The binder covers a surface of a Rap1a immunity protein domain-containing protein from Pseudomonadota, made up of helices and the loops beside them. One part of this surface is largely nonpolar, formed by valine, proline and glycine. The rest is charged, with several arginines and a glutamate.

Target sequence: MRRVALICMLSASVASQAQEVRTWHFSGADLIAAMEGKMPSEIRDASLGRQFSSAYAQAYVSGIADQTQGTVWCTRTGVLPHELKDRVHSYLTALPDSRLKTNAGPLVGEALARSFPCR

Starting nanobody (VHH): QVQLQESGGGLVQAGGSLRLSCAASGYIADIYEVGWYRQAPGKEREFVAAIHRDGDTDYADSVKGRFTISRDNAKNTVYLQMNSLKPEDTAVYYCAALLTDSNILRRYWGQGTQVTVSS

Backbone model:
């Protein structure tokens, strides 16, 4: 959410306030679906489609983790990729739907910071 | 553009109390965590306390039972109440916040406030 503070509260549609265009591709809800093997794909084989979905989610989480380690979340001993995904899944499934409709990237970072805080 | 301002530091006798404040300014979309860290001369910075978006708190073992972190959402301010202060608590205290300012999750740091506990 970005707003110019001098403008009256604009909650949906009024003159002079820009409506932000969505610039991200994957919501928290989309990431949960991917982790659970439910991401849509062109793969016809159901078992292979579930494996692709899970691997996609793993890669998404790992990419965010690599970029943010040491500043957002921290580890002294390293963390296996599947542990990162499991912690993110547990965190996301506890969020209200309104949060899950937002960009998954920051939500992954938040989840990792809660499980692996920088101390 | 985001700035954190600490206040409330000073000189106090052992056994006394101080209340630190951390106020955030600038464009902030969401705040996920606010924490306090401290650094004594010649030592590494160490974690003191944190309050998370959901209200959960964490404390370093050395301050449990003596320090309380709290939040006033109306003022966008986080407090660290420090009771039963010891000379070992002497340090520069830093506020740090994990937040988004333009859909990017980052940790921001304040400038620090000196706390000196005399025996």
């Amino acid at each position: 959410m970005r707003r110019v503070a001098l403008i009256c509260m604009l909650s949906a549609s009024v003159a002079s306030q820009a409506q932000e265009v969505r610039t991200w591709h994957f919501s928290g809800a989309d990431l949960i679906a991917a982790m659970e093997g439910k991401m849509p794909s062109e793969i016809r084989d159901a078992s292979l489609g579930r494996q692709f979905s899970s691997a996609y989610a793993q890669a998404y989480v790992s990419g965010i983790a690599d970029q943010t380690q040491g500043t957002v979340w921290c580890t002294r001993t390293g963390v296996l990729p599947h542990e990162l995904k499991d912690r993110v899944h547990s965190y996301l499934t506890a969020l209200p739907d309104s949060r899950l409709k937002t960009n998954a990237g920051p939500l992954v970072g938040e989840a990792l910071a809660r499980s692996f805080p920088c101390r | 553009q985001v700035q954190l301002q600490e206040s409330g530091g000073g000189l106090v006798q052992a056994g006394g109390s101080l209340r630190l404040s951390c106020a955030a300014s600038g464009y902030i979309a969401d705040i996920y965590e606010v924490g306090w860290y401290r650094q004594a001369p010649g030592k590494e910075r160490e974690f003191v306390a944190a309050i998370h978006r959901d209200g959960d708190t964490d404390y370093a073992d050395s301050v449990k039972g003596r320090f309380t972190i709290s939040r006033d959402n109306a003022k966008n301010t986080v407090y660290l109440q420090m009771n039963s202060l010891k000379p070992e608590d002497t340090a520069v205290y830093y506020c740090a916040a994990l937040l988004t300012d333009s859909n990017i999750l980052r940790r921001y740091w304040g400038q620090g406030t000196q706390v000196t506990v005399s025996s």

Residues are numbered sequentially along each chain, not by an antibody scheme. All structures and effects on binding are computed, not measured, and reflect how a prediction model judges the interface.

In the starting model, the binder's CDR2 meets target Arg114 through His52, Asp54 and Asp56, while CDR1 rests Tyr32 against target Glu110. CDR3 covers target Val72, Pro106 and Gly109, and framework residues Tyr37 and Phe47 reach target Cys118 and Arg119, respectively. Each variant edits the working design, the best binder so far, and is compared with it.

## Variant 1: positions 52 and 107

H52T with R107F is expected to reduce affinity sharply. In the working design, binder His52 lies against target Arg114, and binder Arg107 hydrogen-bonds to the backbone of target Thr71 and Val72. A phenylalanine side chain cannot make those bonds, and threonine offers less surface than histidine. Either loss could matter, but the variant has no reliable placement to inspect.

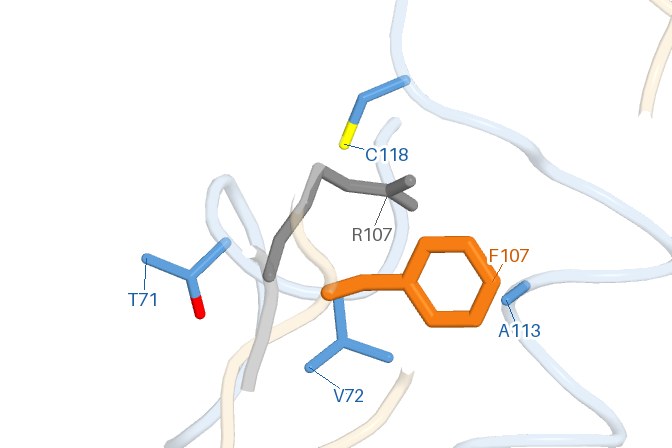
R107F near target Thr71, Val72, Ala113 and Cys118, with the old side chain gray, the new one orange and target residues blue. Dashes in these pictures mark polar contacts in a single prediction; the description keeps to bonds found in a majority of the models.

## Variant 2: positions 52 and 103

The pair H52D and N103Y underperforms badly in silico. Aspartate could complement target Arg114, but it removes the ring resting there. Binder Asn103 only grazes target Trp24, Asn103 and Pro106, and tyrosine may be too bulky for that edge. The complex is too uncertain to test either idea.

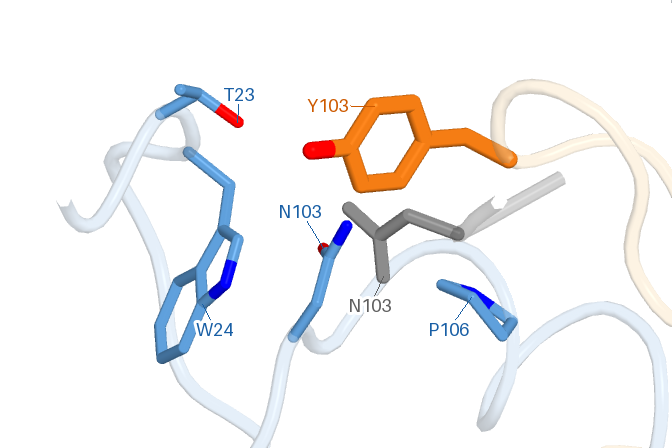
N103Y, overlaid on the earlier pose, with target Thr23, Trp24, Asn103 and Pro106.

## Variant 3: positions 27 and 107

Combining Y27R and R107E gives a much poorer predicted binder, with no dependable docking. Binder Tyr27 has no consistent target contact, so suspicion falls on position 107. Glutamate cannot replace arginine as a hydrogen-bond donor to the target backbone.

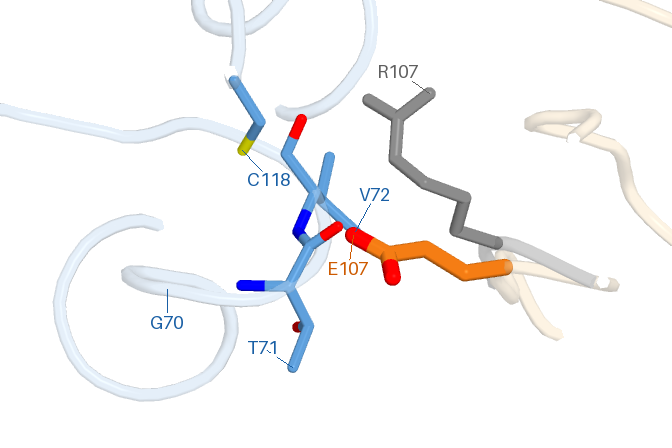
R107E, overlaid on the earlier pose, with target Gly70, Thr71, Val72 and Cys118.

## Variant 4: positions 52 and 103

With H52Y and N103D, the variant outperforms the working design in silico. Binder Tyr52 lies against target Arg114 as histidine did, and binder Asp103 keeps the same glancing contact with target Trp24, Asn103 and Pro106. The larger ring may support the arginine's flat guanidinium group better, but the unchanged contacts do not show which edit helps. Both edits enter the working design.

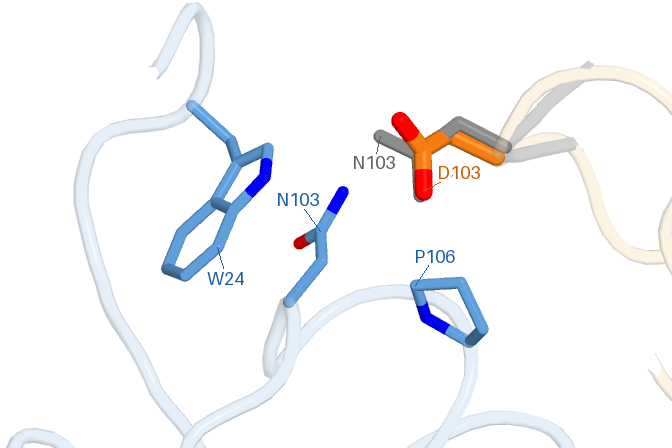
N103D beside target Trp24, Asn103 and Pro106.

## Variant 5: positions 53 and 58

R53Q plus D58S is expected to reduce affinity greatly. Binder Arg53 touches target Arg99 despite their like charges, and binder Asp58 forms a salt bridge with target Arg119 in the working design. Glutamine should ease the repulsion, but serine gives up the ion pair, which may outweigh any relief. No trustworthy arrangement emerges.

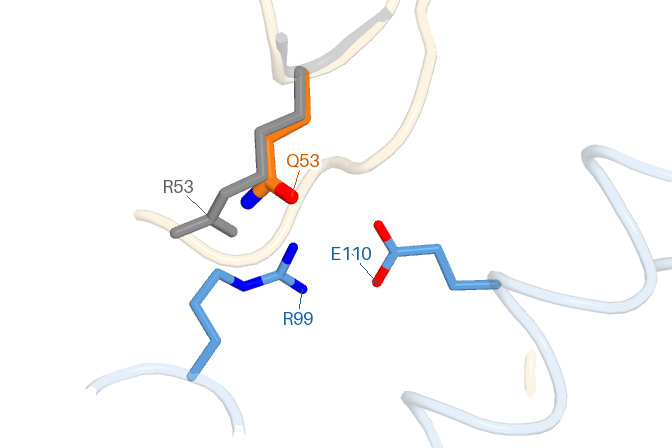
R53Q, overlaid on the earlier pose, with target Arg99 and Glu110.

## Variant 6: positions 32 and 98

The variant carrying Y32W and L98F is a far poorer predicted binder. Binder Tyr32 sits against target Glu110, and binder Leu98 against target Val72. Both replacements add bulk where the chains already meet, so crowding is a plausible reason that the binder finds no clear position.

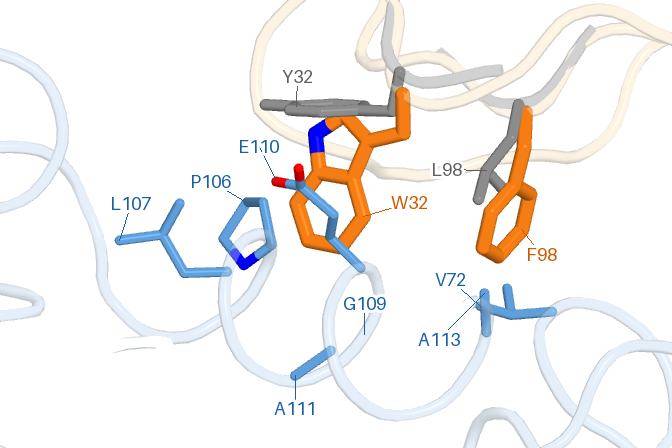
Y32W and L98F, overlaid on the earlier pose, with target residues including Val72, Pro106 and Glu110.

## Variant 7: positions 56 and 103

D56N together with the reversion D103N underperforms in silico. Binder Asp56 forms a salt bridge with target Arg114, whereas Asn56 only brushes it. Binder position 103 keeps its light contacts with either residue. Because asparagine is nearly the same shape as aspartate, the lost charge pairing at 56 is the likelier cause, although the edits are not separated.

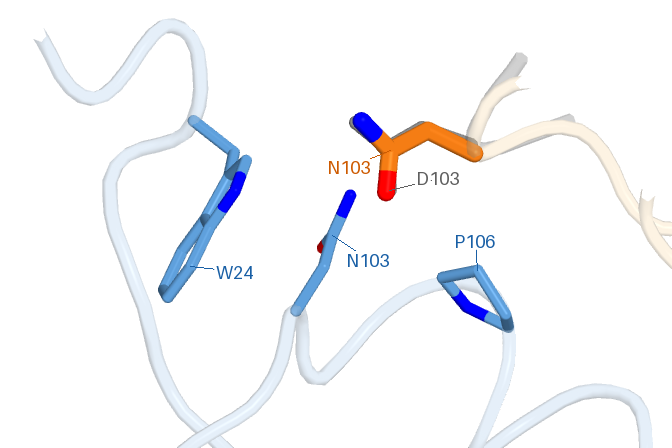
D103N beside target Trp24, Asn103 and Pro106.

## Variant 8: positions 52 and 58

Y52T and D58S together underperform by a wide margin in silico. The edits remove the binder's ring from target Arg114 and its carboxylate from target Arg119. Small hydroxyl side chains probably replace neither interaction, though the new contacts cannot be read reliably.

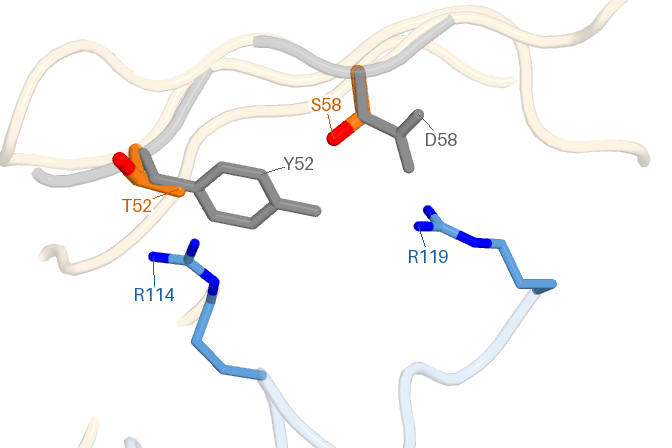
Y52T and D58S, overlaid on the earlier pose, with target Arg114 and Arg119.

## Variant 9: positions 53 and 54

Introducing R53Q and D54Q is expected to reduce affinity steeply. Binder Arg53 lies by target Arg99, and binder Asp54 pairs with target Arg114. With both made neutral, the binding mode is uncertain. As in variant 5, removing the like-charge contact coincides with losing a salt bridge, so the effect of R53Q alone is unknown.

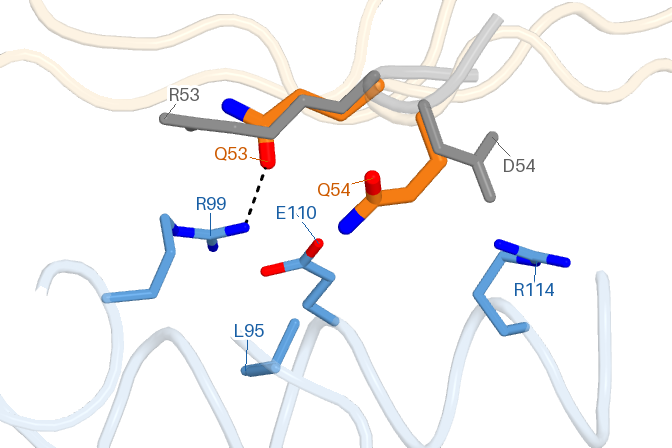
R53Q and D54Q with target Leu95, Arg99, Glu110 and Arg114.

## Variant 10: positions 98 and 105

L98F paired with L105G makes a much poorer predicted binder, without a convincing fit. Binder Leu98 covers target Val72, and binder Leu105 covers target Pro106 and Gly109. Phenylalanine may crowd the first contact, while glycine removes the side chain that makes the second and may loosen CDR3.

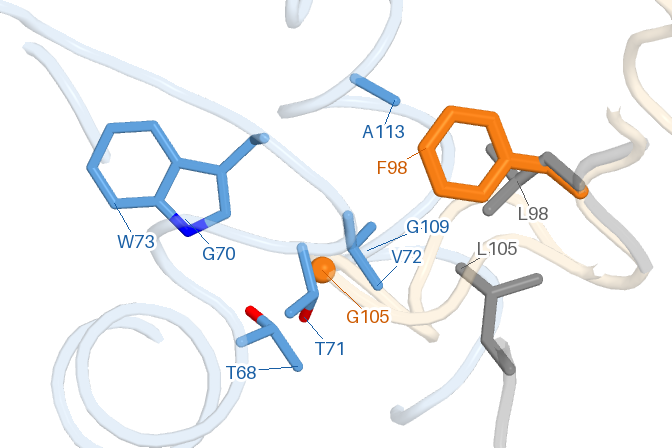
L105G and L98F, overlaid on the earlier pose, with target residues including Thr71, Val72 and Gly109.

## Variant 11: positions 54 and 105

With D54Y and L105W, the binder underperforms heavily in silico. Tyrosine cannot keep the salt bridge from binder Asp54 to target Arg114. Tryptophan may not fit where leucine lies against target Pro106 and Gly109, close to the helix backbone. Both explanations remain tentative because the predicted complex is unreliable.

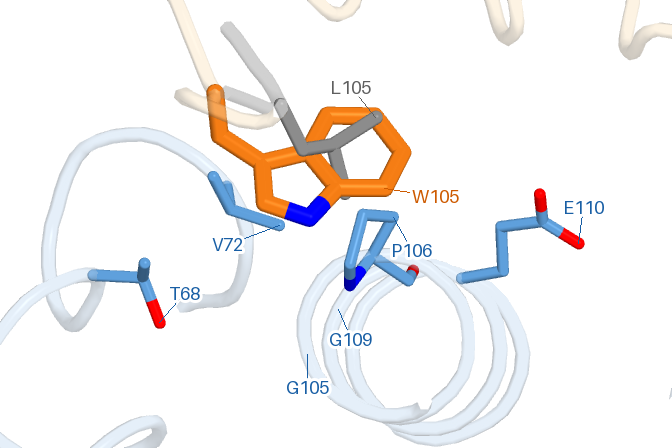
L105W among target Thr68, Val72, Gly105, Pro106, Gly109 and Glu110.

## Variant 12: positions 32 and 52

Y32V combined with Y52T is expected to reduce affinity substantially. The two binder tyrosines lie against target Glu110 and Arg114, one helical turn apart. Short, branched side chains probably cannot cover the same area, and the model no longer settles on a placement.

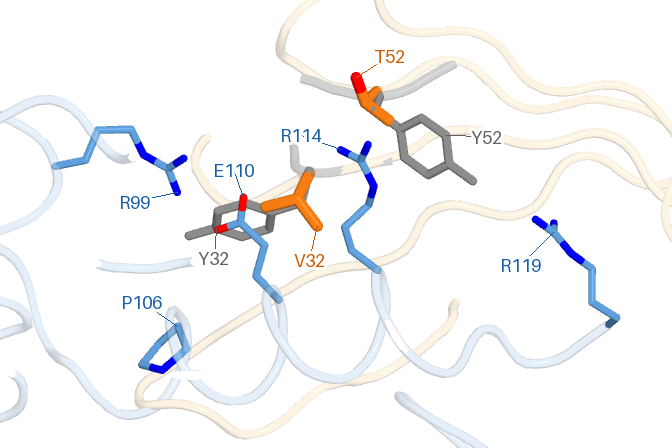
Y32V and Y52T, overlaid on the earlier pose, with target residues including Glu110 and Arg114.

## Variant 13: positions 52 and 107

The edits Y52H and R107V yield a far poorer predicted binder, with no clear docking. Histidine at 52 contacts target Arg114 in the starting design, so that reversion seems unlikely to explain the whole drop. Valine at 107 cannot make arginine's hydrogen bonds to target Thr71 and Val72, making it the stronger suspect.

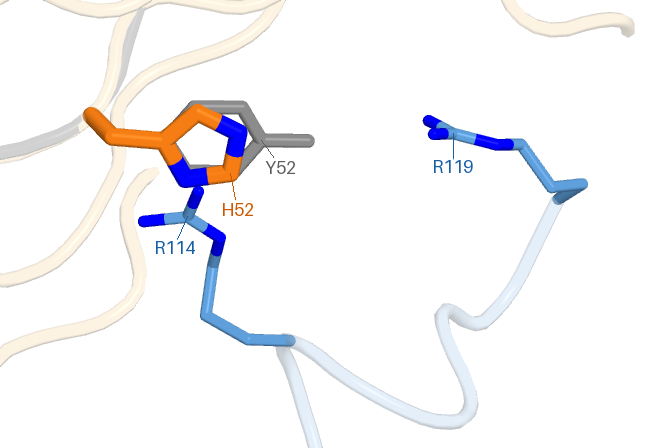
Y52H, overlaid on the earlier pose, with target Arg114 and Arg119.

## Variant 14: positions 103 and 107

D103G with R107E underperforms severely in silico. Binder Asp103 only skims the target, though glycine could make its loop more flexible. Glutamate at 107 again removes the donor to the backbone of target Thr71 and Val72. Every variant replacing binder Arg107 lacks a dependable complex, whatever the accompanying edit, which suggests that these bonds matter.

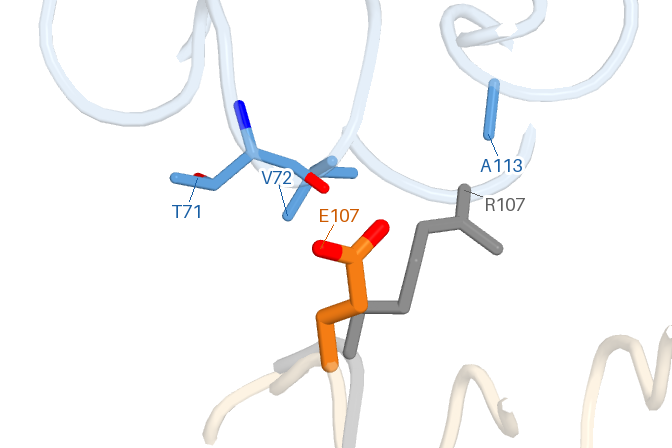
R107E, overlaid on the earlier pose, with target Thr71, Val72 and Ala113.

## Variant 15: positions 32 and 100

Y32W and T100I are together expected to reduce affinity markedly. Binder Tyr32 meets target Glu110, and binder Thr100 meets target Pro106. Both side chains grow, and position 100 loses its hydroxyl. The uncertain placement echoes variant 6 and is consistent with tryptophan being too large at 32, without proving it.

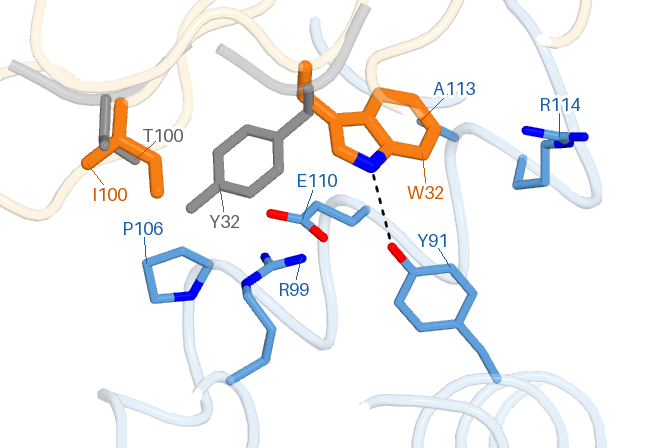
Y32W and T100I with target residues including Tyr91, Pro106, Glu110 and Arg114.

## Variant 16: positions 29 and 32

A29D and Y32F are together expected to enhance affinity greatly. Binder position 29 has no consistent target contact before or after. Binder Phe32 keeps the contact with target Glu110 and adds target Tyr91 and Arg114. Losing the hydroxyl may let the ring settle more closely, although an indirect contribution from Asp29 is possible.

The binder also shifts on the target. Its Arg53 stops resting on target Arg99, while remaining near that charge, and forms a salt bridge with target Glu110. Binder Leu105 gains contact with target Val72 and Glu110, while binder Asp54 loses its bridge to target Arg114. Both edits join the working design.

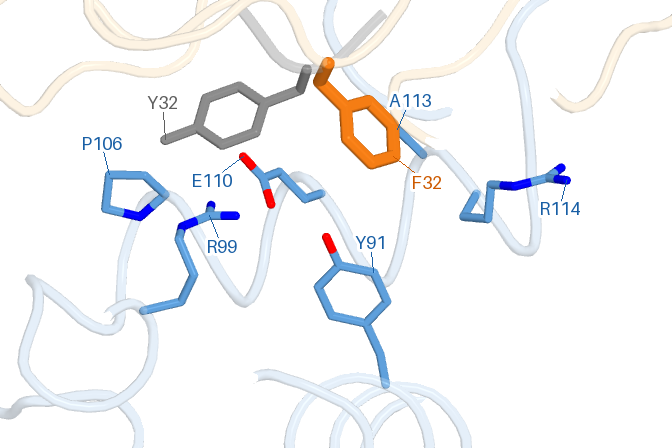
Y32F among target Tyr91, Arg99, Pro106, Glu110, Ala113 and Arg114.

## Variant 17: positions 52 and 53

Adding Y52V and R53K produces a much poorer predicted binder. Binder Val52 still touches target Arg114, but Lys53 loses the salt bridge to target Glu110 and has no lasting contact. Charge alone may be insufficient without arginine's reach and forked tip.

Elsewhere, binder Phe32 leaves target Tyr91, and binder Leu105 leaves target Glu110. Binder Thr100 trades target Pro106 for contact and a hydrogen bond with Glu110, and binder Asp54 regains its bridge to target Arg114. These gains apparently do not compensate.

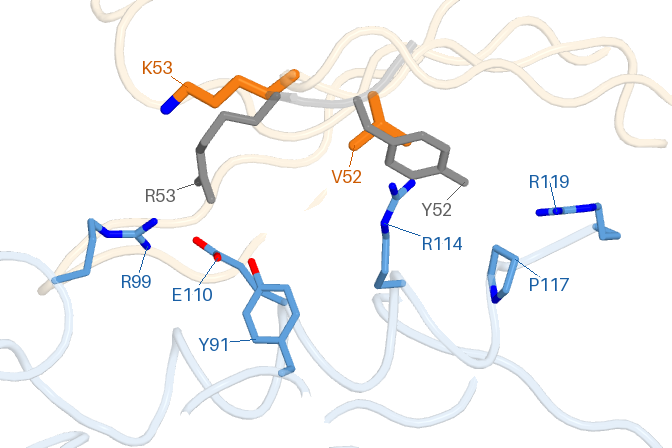
Y52V and R53K with target residues including Arg99, Glu110 and Arg114.

## Variant 18: positions 56 and 105

The combination of D56Y and L105M strongly underperforms in silico. Binder Tyr56 lies against target Arg114 in place of a salt bridge. Binder Met105 keeps target Pro106 but exchanges Val72, Gly109 and Glu110 for target Thr68 and Gly105. Binder Phe32 loses target Tyr91 and Arg114, while binder Asp54 and Thr100 rearrange as in variant 17. The lost charge pair, the displaced packing or both could be responsible.

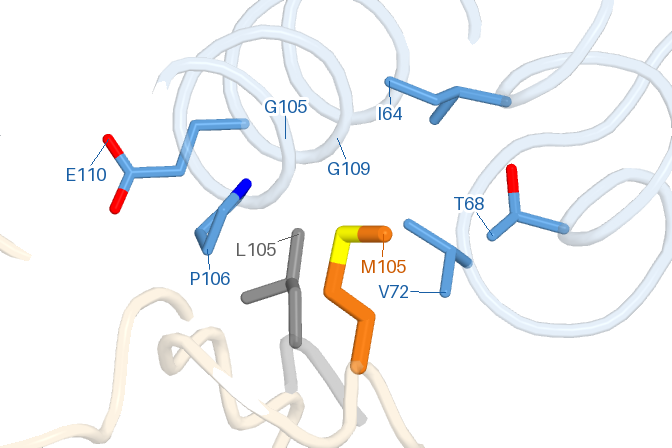
L105M with target residues including Thr68, Val72, Gly105 and Pro106.

## The resulting design

The best design is variant 16, which carries A29D, Y32F, H52Y and N103D. It is a far better predicted binder than the starting nanobody, and its interface is modelled with confidence.

Final sequence: QVQLQESGGGLVQAGGSLRLSCAASGYIDDIFEVGWYRQAPGKEREFVAAIYRDGDTDYADSVKGRFTISRDNAKNTVYLQMNSLKPEDTAVYYCAALLTDSDILRRYWGQGTQVTVSS

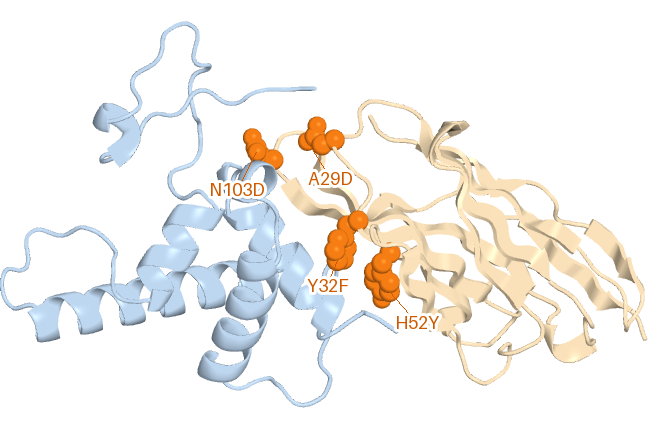
The whole final complex, with the target pale blue, the binder pale orange and side chains that differ from the start as orange spheres.

## What this target wants from a binder

Because the edits come in pairs, preferences at single positions are inferences. Along the target's charged helix, the predictions favor six-membered aromatic rings: binder Phe32 against target Tyr91, Glu110 and Arg114, and binder Tyr52 against Arg114. They also favor complementary charges, with binder Arg53, Asp56 and Asp58 pairing with target Glu110, Arg114 and Arg119, respectively. The bridge from binder Asp54 appears dispensable in the final pose.

Over target Val72, Pro106 and Gly109, the predictions favor the moderate size of binder Leu98, Thr100 and Leu105. Binder Arg107 supplies hydrogen bonds to the backbone of target Thr71 and Val72. The binder's framework residues Tyr37 and Phe47 hold the target's end at Cys118 and Arg119, though neither is tested by an edit.

In the combinations tried, the predictions disfavor replacing binder Arg53 or Arg107, neutralizing Asp56 or Asp58, and putting small side chains at 32 or 52. They also argue against tryptophan at 32, phenylalanine at 98, and glycine, methionine or tryptophan at 105.